Scientist: The binder covers a mostly helical surface of a bacterial kinase, where leucines lie among charged and polar side chains. It is a 76-residue minibinder.

The target: MLHSHFSWQAVFMHINPDHFLQTENGRIINAELNRLAWQRAHLALSEALLATPKPSRLYLLIGAQGAGKSTWAKSTLLVEPGAVIFDAILVQRCERESLIKAAKKHGVDVVATWFTTSLEDCLARNQLRPDDEMVPENAIRNVFKALQPPRLSEGFTEILVVDAQASENAQSSKD

The starting binder: MRFLRRMERAILRKLKLTRAQRRELRAAFEEAIEEEEEEEGEEEEELEAILAALAFLLSQGFSRRKAFEAIYEFLR

Modelled complex:
Amino acid sequence: MLHSHFSWQAVFMHINPDHFLQTENGRIINAELNRLAWQRAHLALSEALLATPKPSRLYLLIGAQGAGKSTWAKSTLLVEPGAVIFDAILVQRCERESLIKAAKKHGVDVVATWFTTSLEDCLARNQLRPDDEMVPENAIRNVFKALQPPRLSEGFTEILVVDAQASENAQSSKD
Amino acid sequence: MRFLRRMERAILRKLKLTRAQRRELRAAFEEAIEEEEEEEGEEEEELEAILAALAFLLSQGFSRRKAFEAIYEFLR
Repeated sequence: MLHSHFSWQAVFMHINPDHFLQTENGRIINAELNRLAWQRAHLALSEALLATPKPSRLYLLIGAQGAGKSTWAKSTLLVEPGAVIFDAILVQRCERESLIKAAKKHGVDVVATWFTTSLEDCLARNQLRPDDEMVPENAIRNVFKALQPPRLSEGFTEILVVDAQASENAQSSKD
Repeated sequence: MRFLRRMERAILRKLKLTRAQRRELRAAFEEAIEEEEEEEGEEEEELEAILAALAFLLSQGFSRRKAFEAIYEFLR
């Protein structure tokens, strides 16, 4: 069963399980839909890792909702179009382990992209989002409770720290 | 290993493989998940199997779209 609004190339460069929730034909409901979305994200990653030429790097985005992950991913792909970005809430190291192992097995370096946006800033940014994109505050708080910072020992070639305050926009003029 | 067997059967149903290709597919699965990782890390086992299946199909000359779609429809 093929999804009609499935964007072939975009799926493999900016991988997000939520992208597969919108393309389902309605046979999957609730928890099964989420599990299926993650399996399909893994398939998208597999396709990307087997590309010719190989991806320049795999970026694993680590941070809560409101941290700026999607904006960072879009900007990065404009500058580094050969990159692959796995944009999901990868809070625990065990969730990251399989992704790192697969990439390294195929000769693709993995960069942890660690978003250090504070809980308060994530909550504040969430309140500024359109109503249809806003998440409950508890969702953000739960992610902060569970987040395990990346460590080089997980197999990352590099840990890139992204400070949303340093990325500017209108908010930098207030500080 | 139930995930691997189900995926193998789905691929065989969707794509025509020779007897030699079927044997090689099974060997690729076993190589990709060589340690008896046991039933822990269900997510890790699934990714390895998906990767092995996709890599194998591409190595056999199937188009990227056909290989992707065969696995995609199995992931139901």

Colleague: No binder here has been made or assayed, so structures and binding effects alike are predictions.

Scientist: We begin with the binder's Glu44→Asp, Phe68→Leu and Tyr72→Lys. Glu44 touches the target's Ser98 and Lys101, Phe68 its Trp8, Phe12 and Leu43, and Tyr72 its Phe20, Arg40 and Leu43. What happens?

Colleague: Predicted binding is much weaker, with no reliable placement, so the starting design remains the current lead. Lysine may put an unwelcome positive charge beside the target's Arg40.

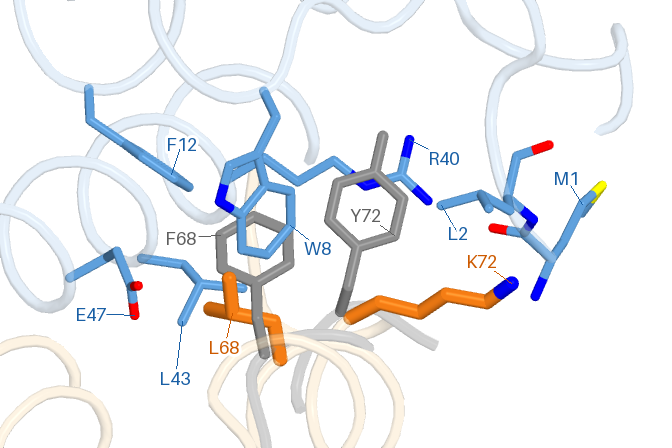
Phe68→Leu and Tyr72→Lys overlaid on the earlier pose near the target's Trp8, Arg40 and Leu43, with old side chains gray, new ones orange and target residues blue. The close-ups each come from a single predicted structure, whose polar contacts are dashed; some don't hold up in repeat predictions, and the text doesn't count them.

Scientist: What about Phe68→Val, Leu75→Ile and Arg76→Gln? Phe68 has those same partners, Leu75 rests on the target's Gln39, Arg40 and Leu43, and Arg76 grazes its Leu36.

Colleague: Computed binding holds level, so the lead stays. Val68 meets the target's Trp8 and Glu47, Ile75 keeps Gln39 and Leu43, and Gln76 makes only glancing contact. The ring at 68 seems dispensable.

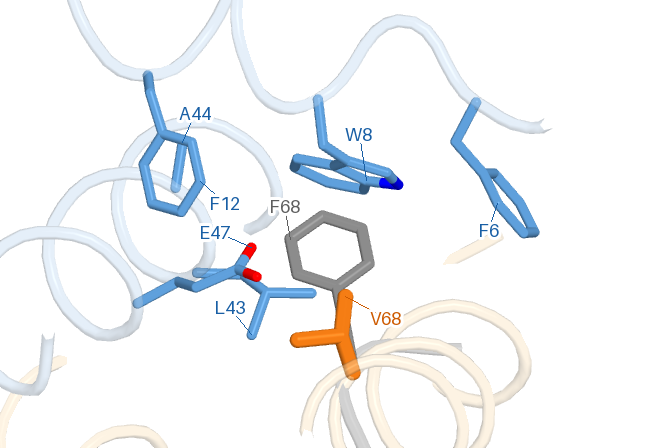
Phe68→Val near the target's Trp8, Phe12 and Glu47.

Scientist: Next come Leu51→Pro, Arg65→Glu and Glu73→Leu. Leu51 touches the target's Ser46, Leu50 and His106, Arg65 its Trp8, and Glu73 nothing consistently.

Colleague: The predicted effect is negative, and we discard them. The pose is uncertain, but proline lacks a backbone amide hydrogen and could distort the binder's third helix.

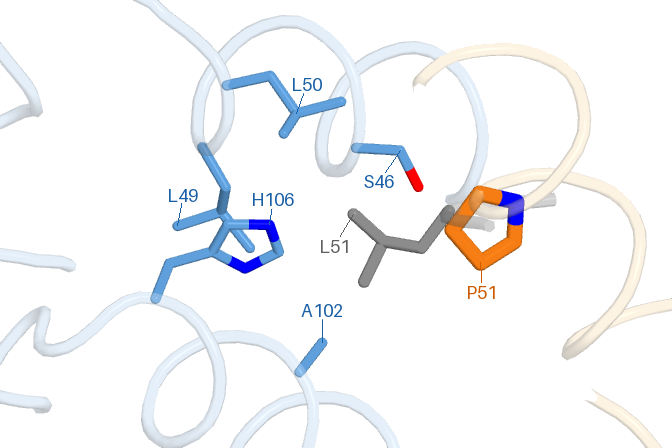
Leu51→Pro beside the target's Ser46, Leu50 and His106.

Scientist: And Leu47→Phe with Tyr72→Leu? Leu47 sits against the target's His42, Ser98 and Leu99, and Tyr72 against its Phe20, Arg40 and Leu43.

Colleague: The modelled interaction gets stronger, making this the current lead. Phe47 adds the target's Leu45 and Ala102, while Leu72 gives up only Phe20. The ring probably fills its hollow better, though either replacement could be responsible.

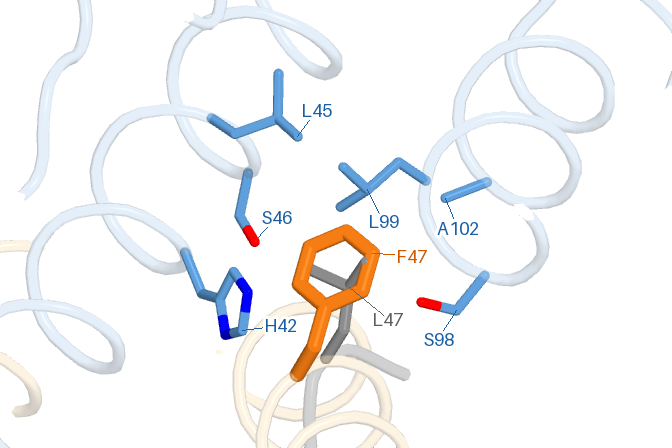
Leu47→Phe among the target's His42, Leu45, Leu99 and Ala102.

Scientist: Consider Glu42→Phe and Arg64→Gln. Glu42 forms a salt bridge with the target's Arg35. Arg64 forms one with its Glu47 and hydrogen-bonds to the backbone of its Glu47 and Leu50.

Colleague: Computed binding goes down sharply, so neither is kept. No dependable pose emerges. Both replacements remove a charge partner, and glutamine may be too short for those backbone bonds.

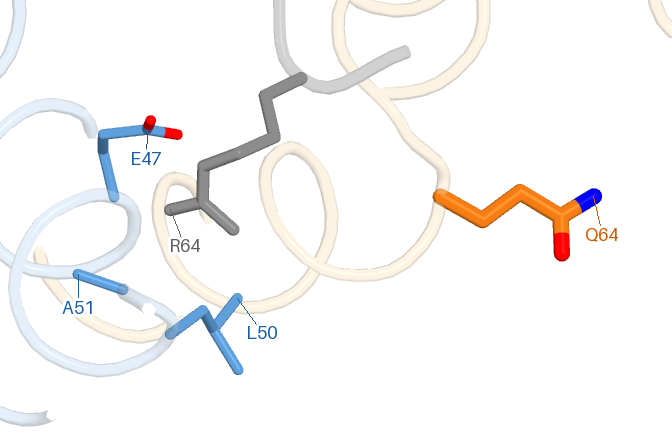
Arg64→Gln overlaid on the earlier pose near the target's Glu47 and Leu50.

Scientist: How do Glu42→Tyr, Phe47→Tyr and Ile71→Met fare? Glu42 pairs with the target's Arg35, Phe47 occupies the hollow by its Leu45 and Leu99, and Ile71 touches its Leu43.

Colleague: This is expected to be a far weaker binder, with no settled position, and we drop it. Burying tyrosine's hydroxyl in that largely nonpolar hollow is one possible cost.

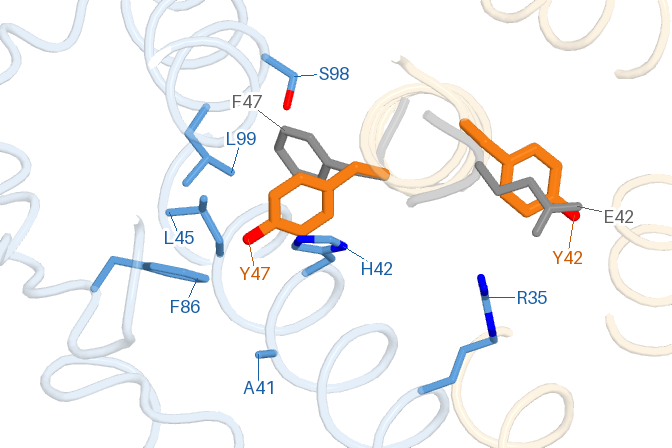
Phe47→Tyr and Glu42→Tyr overlaid on the earlier pose near the target's Arg35, Leu45 and Leu99.

Scientist: Now take Glu48→Tyr and Leu54→Gln. Glu48 brushes the target's Ser98 and Lys101, and Leu54 lies on its Ser46, Glu47 and Leu50.

Colleague: The predicted effect is neutral, leaving the lead in place. Tyr48 leans on the target's Ser98, and Gln54 hydrogen-bonds to its Ser46 and Glu47, perhaps offsetting the lost Leu50 contact.

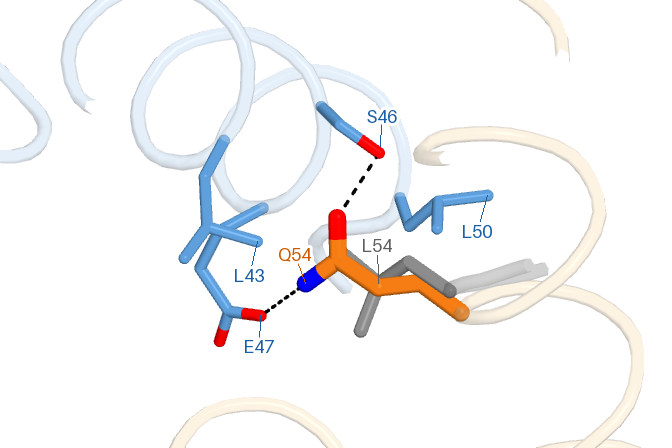
Leu54→Gln beside the target's Ser46, Glu47 and Leu50.

Scientist: This step combines Leu4→Ile, Ile50→Met and Ala55→Ser. Leu4 has no lasting target contact, Ile50 touches the target's Gln39, His42 and Leu43, and Ala55 its Leu50.

Colleague: Predicted binding is stronger, and all three enter the current lead. Ile4 stays off the interface, Met50 retains the target's Gln39 and Leu43, and Ser55 its Leu50. The binder's Glu35 gains a salt bridge to the target's Lys105. Flexible methionine may fit better, but the contacts don't settle the cause.

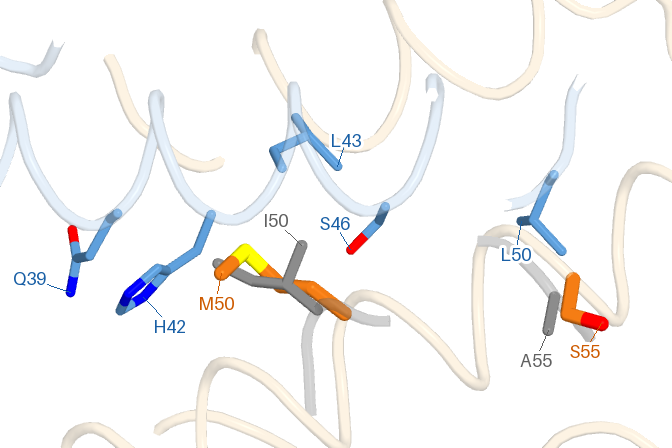
Ile50→Met and Ala55→Ser near the target's Gln39, Leu43 and Leu50.

Scientist: What of Leu51→Gly and Leu58→Val? Both leucines touch the target's Leu50, and Leu51 also reaches its Ser46, Ala102 and His106.

Colleague: Computed binding hardly moves, and we keep the lead. Gly51 only skims the target's Ser46, and Val58 its Leu50. The contacts don't explain why losing so much packing is tolerated.

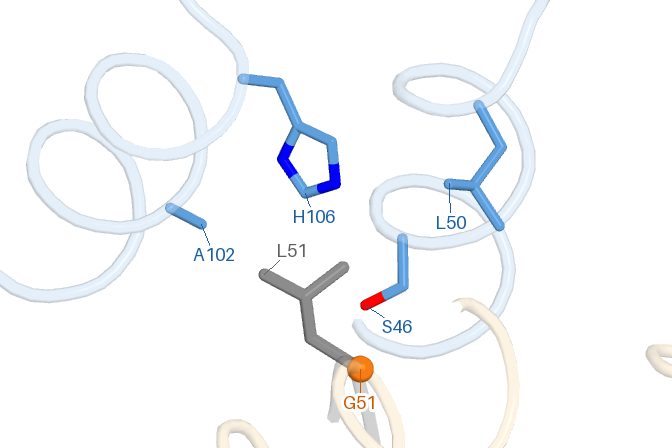
Leu51→Gly near the target's Ser46, Leu50, Ala102 and His106.

Scientist: Then Met1→Pro, Phe68→Val and Leu75→Ile. Met1 has no regular target partner, Phe68 now touches the target's Phe12, Leu43 and Glu47, and Leu75 its Gln39, Arg40 and Leu43.

Colleague: The predicted effect is positive, so this becomes the current lead. Pro1 makes no stable contact, Val68 keeps only the target's Glu47, and Ile75 keeps all three partners. The binder's Met50 picks up the target's His42, while salt bridges to its Arg35 disappear. Val68 and Ile75 appeared in a neutral step earlier, so Pro1 or the changed surroundings may matter.

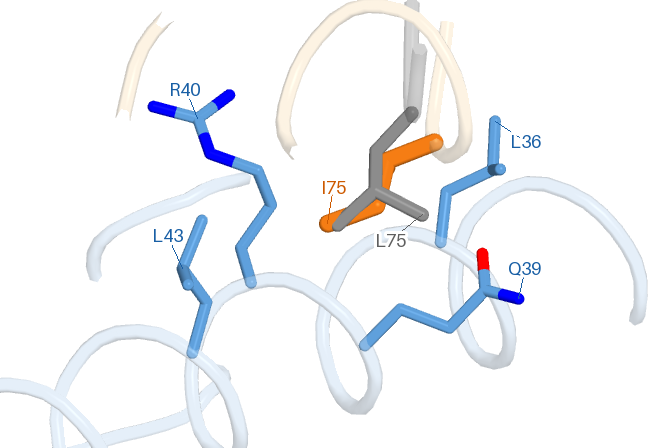
Leu75→Ile beside the target's Gln39, Arg40 and Leu43.

Scientist: Suppose we make Glu40→Met, Phe47→Gln and Arg64→Lys. Glu40 pairs with the target's Lys101, Phe47 fills the hollow, and Arg64 holds the target's Glu47 and nearby backbone.

Colleague: The modelled interaction gets much weaker, so the lead stands. Without a trustworthy pose I can only suggest that glutamine replaces the ring poorly, or that both salt bridges suffer.

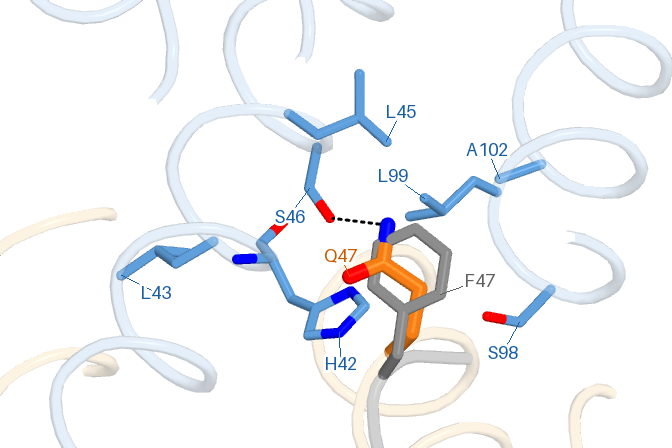
Phe47→Gln among the target's His42, Leu45 and Leu99.

Scientist: How about Glu40→Ile and Met50→Ala? Glu40 has that salt bridge, and Met50 lies against the target's His42 and Leu43.

Colleague: Predicted binding is far weaker, the placement is doubtful, and both are dropped. Alanine probably leaves a gap over the target's Leu43, and isoleucine cannot pair with its Lys101.

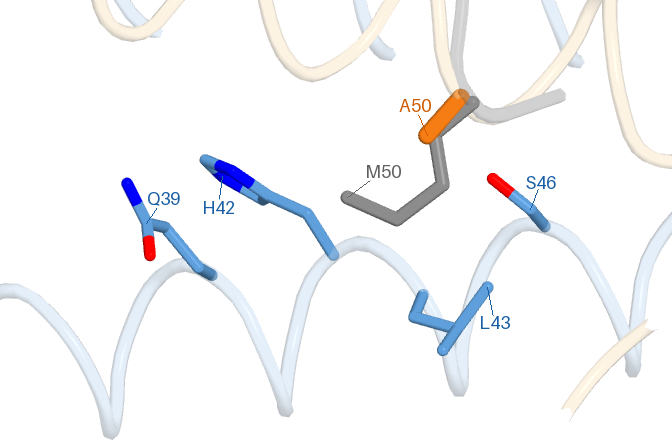
Met50→Ala near the target's His42 and Leu43.

Scientist: Next are Glu48→Asp, Leu51→His and Phe74→Met. Glu48 now pairs with the target's Lys101, Leu51 touches its Ser46, Leu50, Ala102 and His106, and Phe74 grazes its Gln39.

Colleague: Computed binding goes down steeply, so we pass over them. Asp48 keeps the salt bridge and hydrogen-bonds to the target's Ser98, His51 bonds to its Ser46 and His106, and Met74 loses contact. However, the binder's Phe47 loses the target's Leu45, and Met50 loses its His42. The new bonds may come at the expense of neighboring packing.

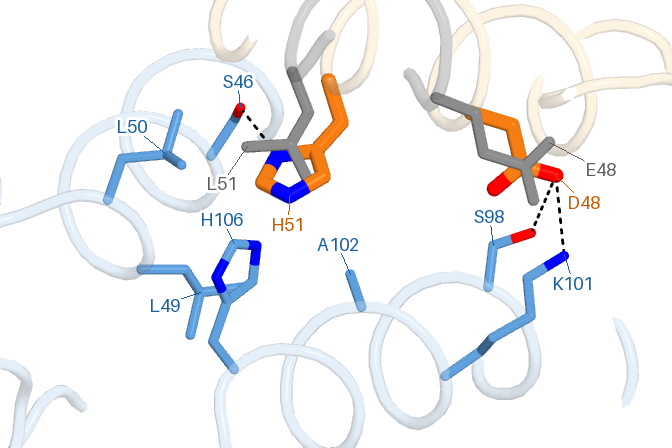
Leu51→His and Glu48→Asp near the target's Ser46, Ser98, Lys101 and His106.

Scientist: And Glu24→Arg with Arg76→Gln? Neither old residue holds a target contact here.

Colleague: Predicted binding is essentially unchanged, as is the lead. Neither new side chain engages the target, which probably explains it.

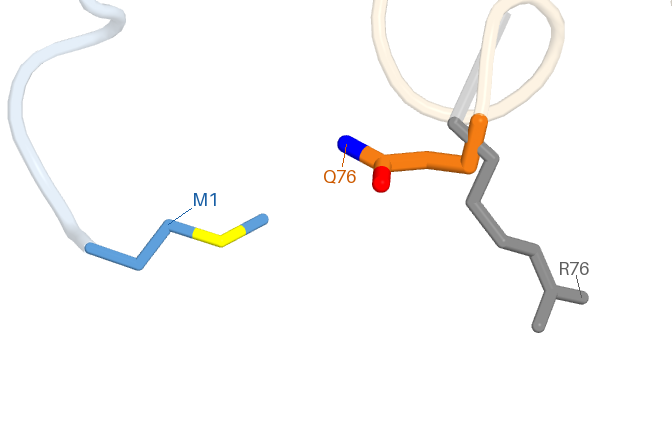
Arg76→Gln with the target's Met1.

Scientist: What about Ile33→Val in the binder's second helix and Glu39→Gly in a loop? Neither touches the target consistently.

Colleague: This is expected to be a comparable binder, and we don't adopt it. Both positions remain off the interface, apparently with room for smaller residues.

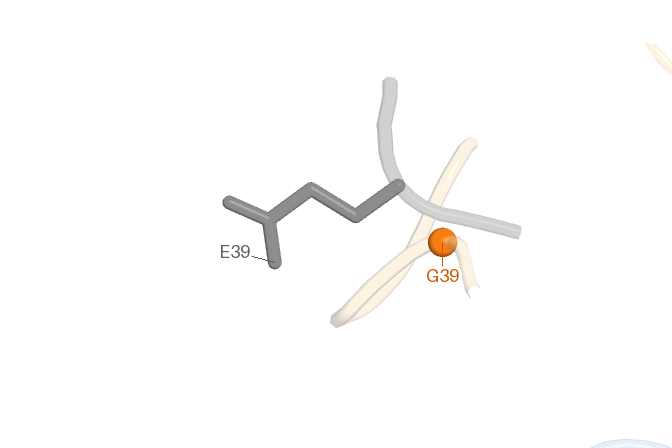
Glu39→Gly, with no target residue near enough to draw.

Scientist: Now Phe47→Tyr with Arg64→Lys. Phe47 contacts the target's His42, Leu45, Ser98, Leu99 and Ala102, and Arg64 its Glu47 and the Leu50 backbone.

Colleague: The predicted effect is strongly negative, so the lead stays. No convincing pose forms. The hydroxyl may not suit the hollow, or lysine, despite its charge, may miss arginine's multiple hydrogen bonds.

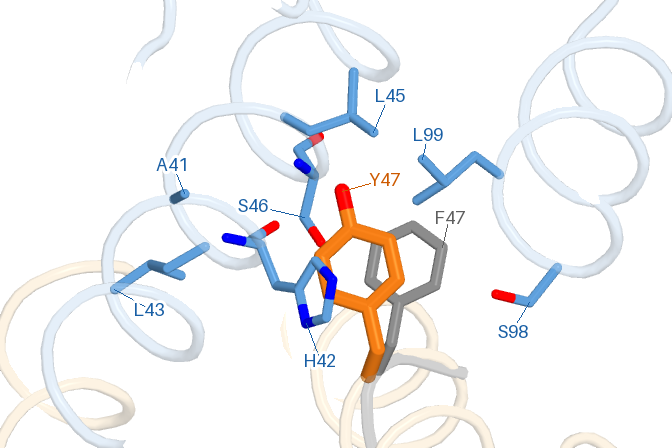
Phe47→Tyr overlaid on the earlier pose near the target's His42, Leu45 and Leu99.

Scientist: Which design comes out best overall?

Colleague: The current lead, with Pro1, Ile4, Phe47, Met50, Ser55, Val68, Leu72 and Ile75. It is expected to be a much stronger binder than the start, and its modelled interface is confident.

Its sequence: PRFIRRMERAILRKLKLTRAQRRELRAAFEEAIEEEEEEEGEEEEEFEAMLAALSFLLSQGFSRRKAVEAILEFIR

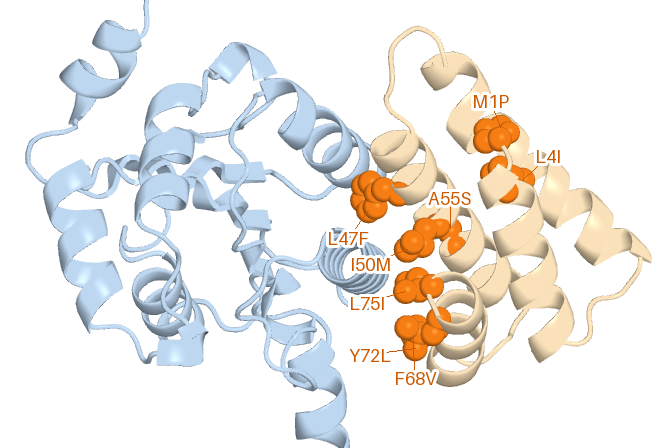
The whole final complex, with the target pale blue, the binder pale orange and side chains differing from the start as orange spheres.

Scientist: So what does this target want from a binder?

Colleague: The predictions favor nonpolar packing from the third and fourth helices: phenylalanine at 47 in the hollow by the target's Leu45 and Leu99, and Met50, Ile71, Leu72 and Ile75 around its Leu43. They also favor arginine at 64, facing the target's Glu47, and glutamate at 40, near its Lys101. Positions 51, 58 and 68 tolerate smaller residues, and 54 accepts glutamine.

They argue against polar groups at 47, alanine at 50, proline or histidine at 51, lysine at 72, and replacing Arg64 or Glu40. Each of those appears only alongside other replacements, so the individual blame is an inference.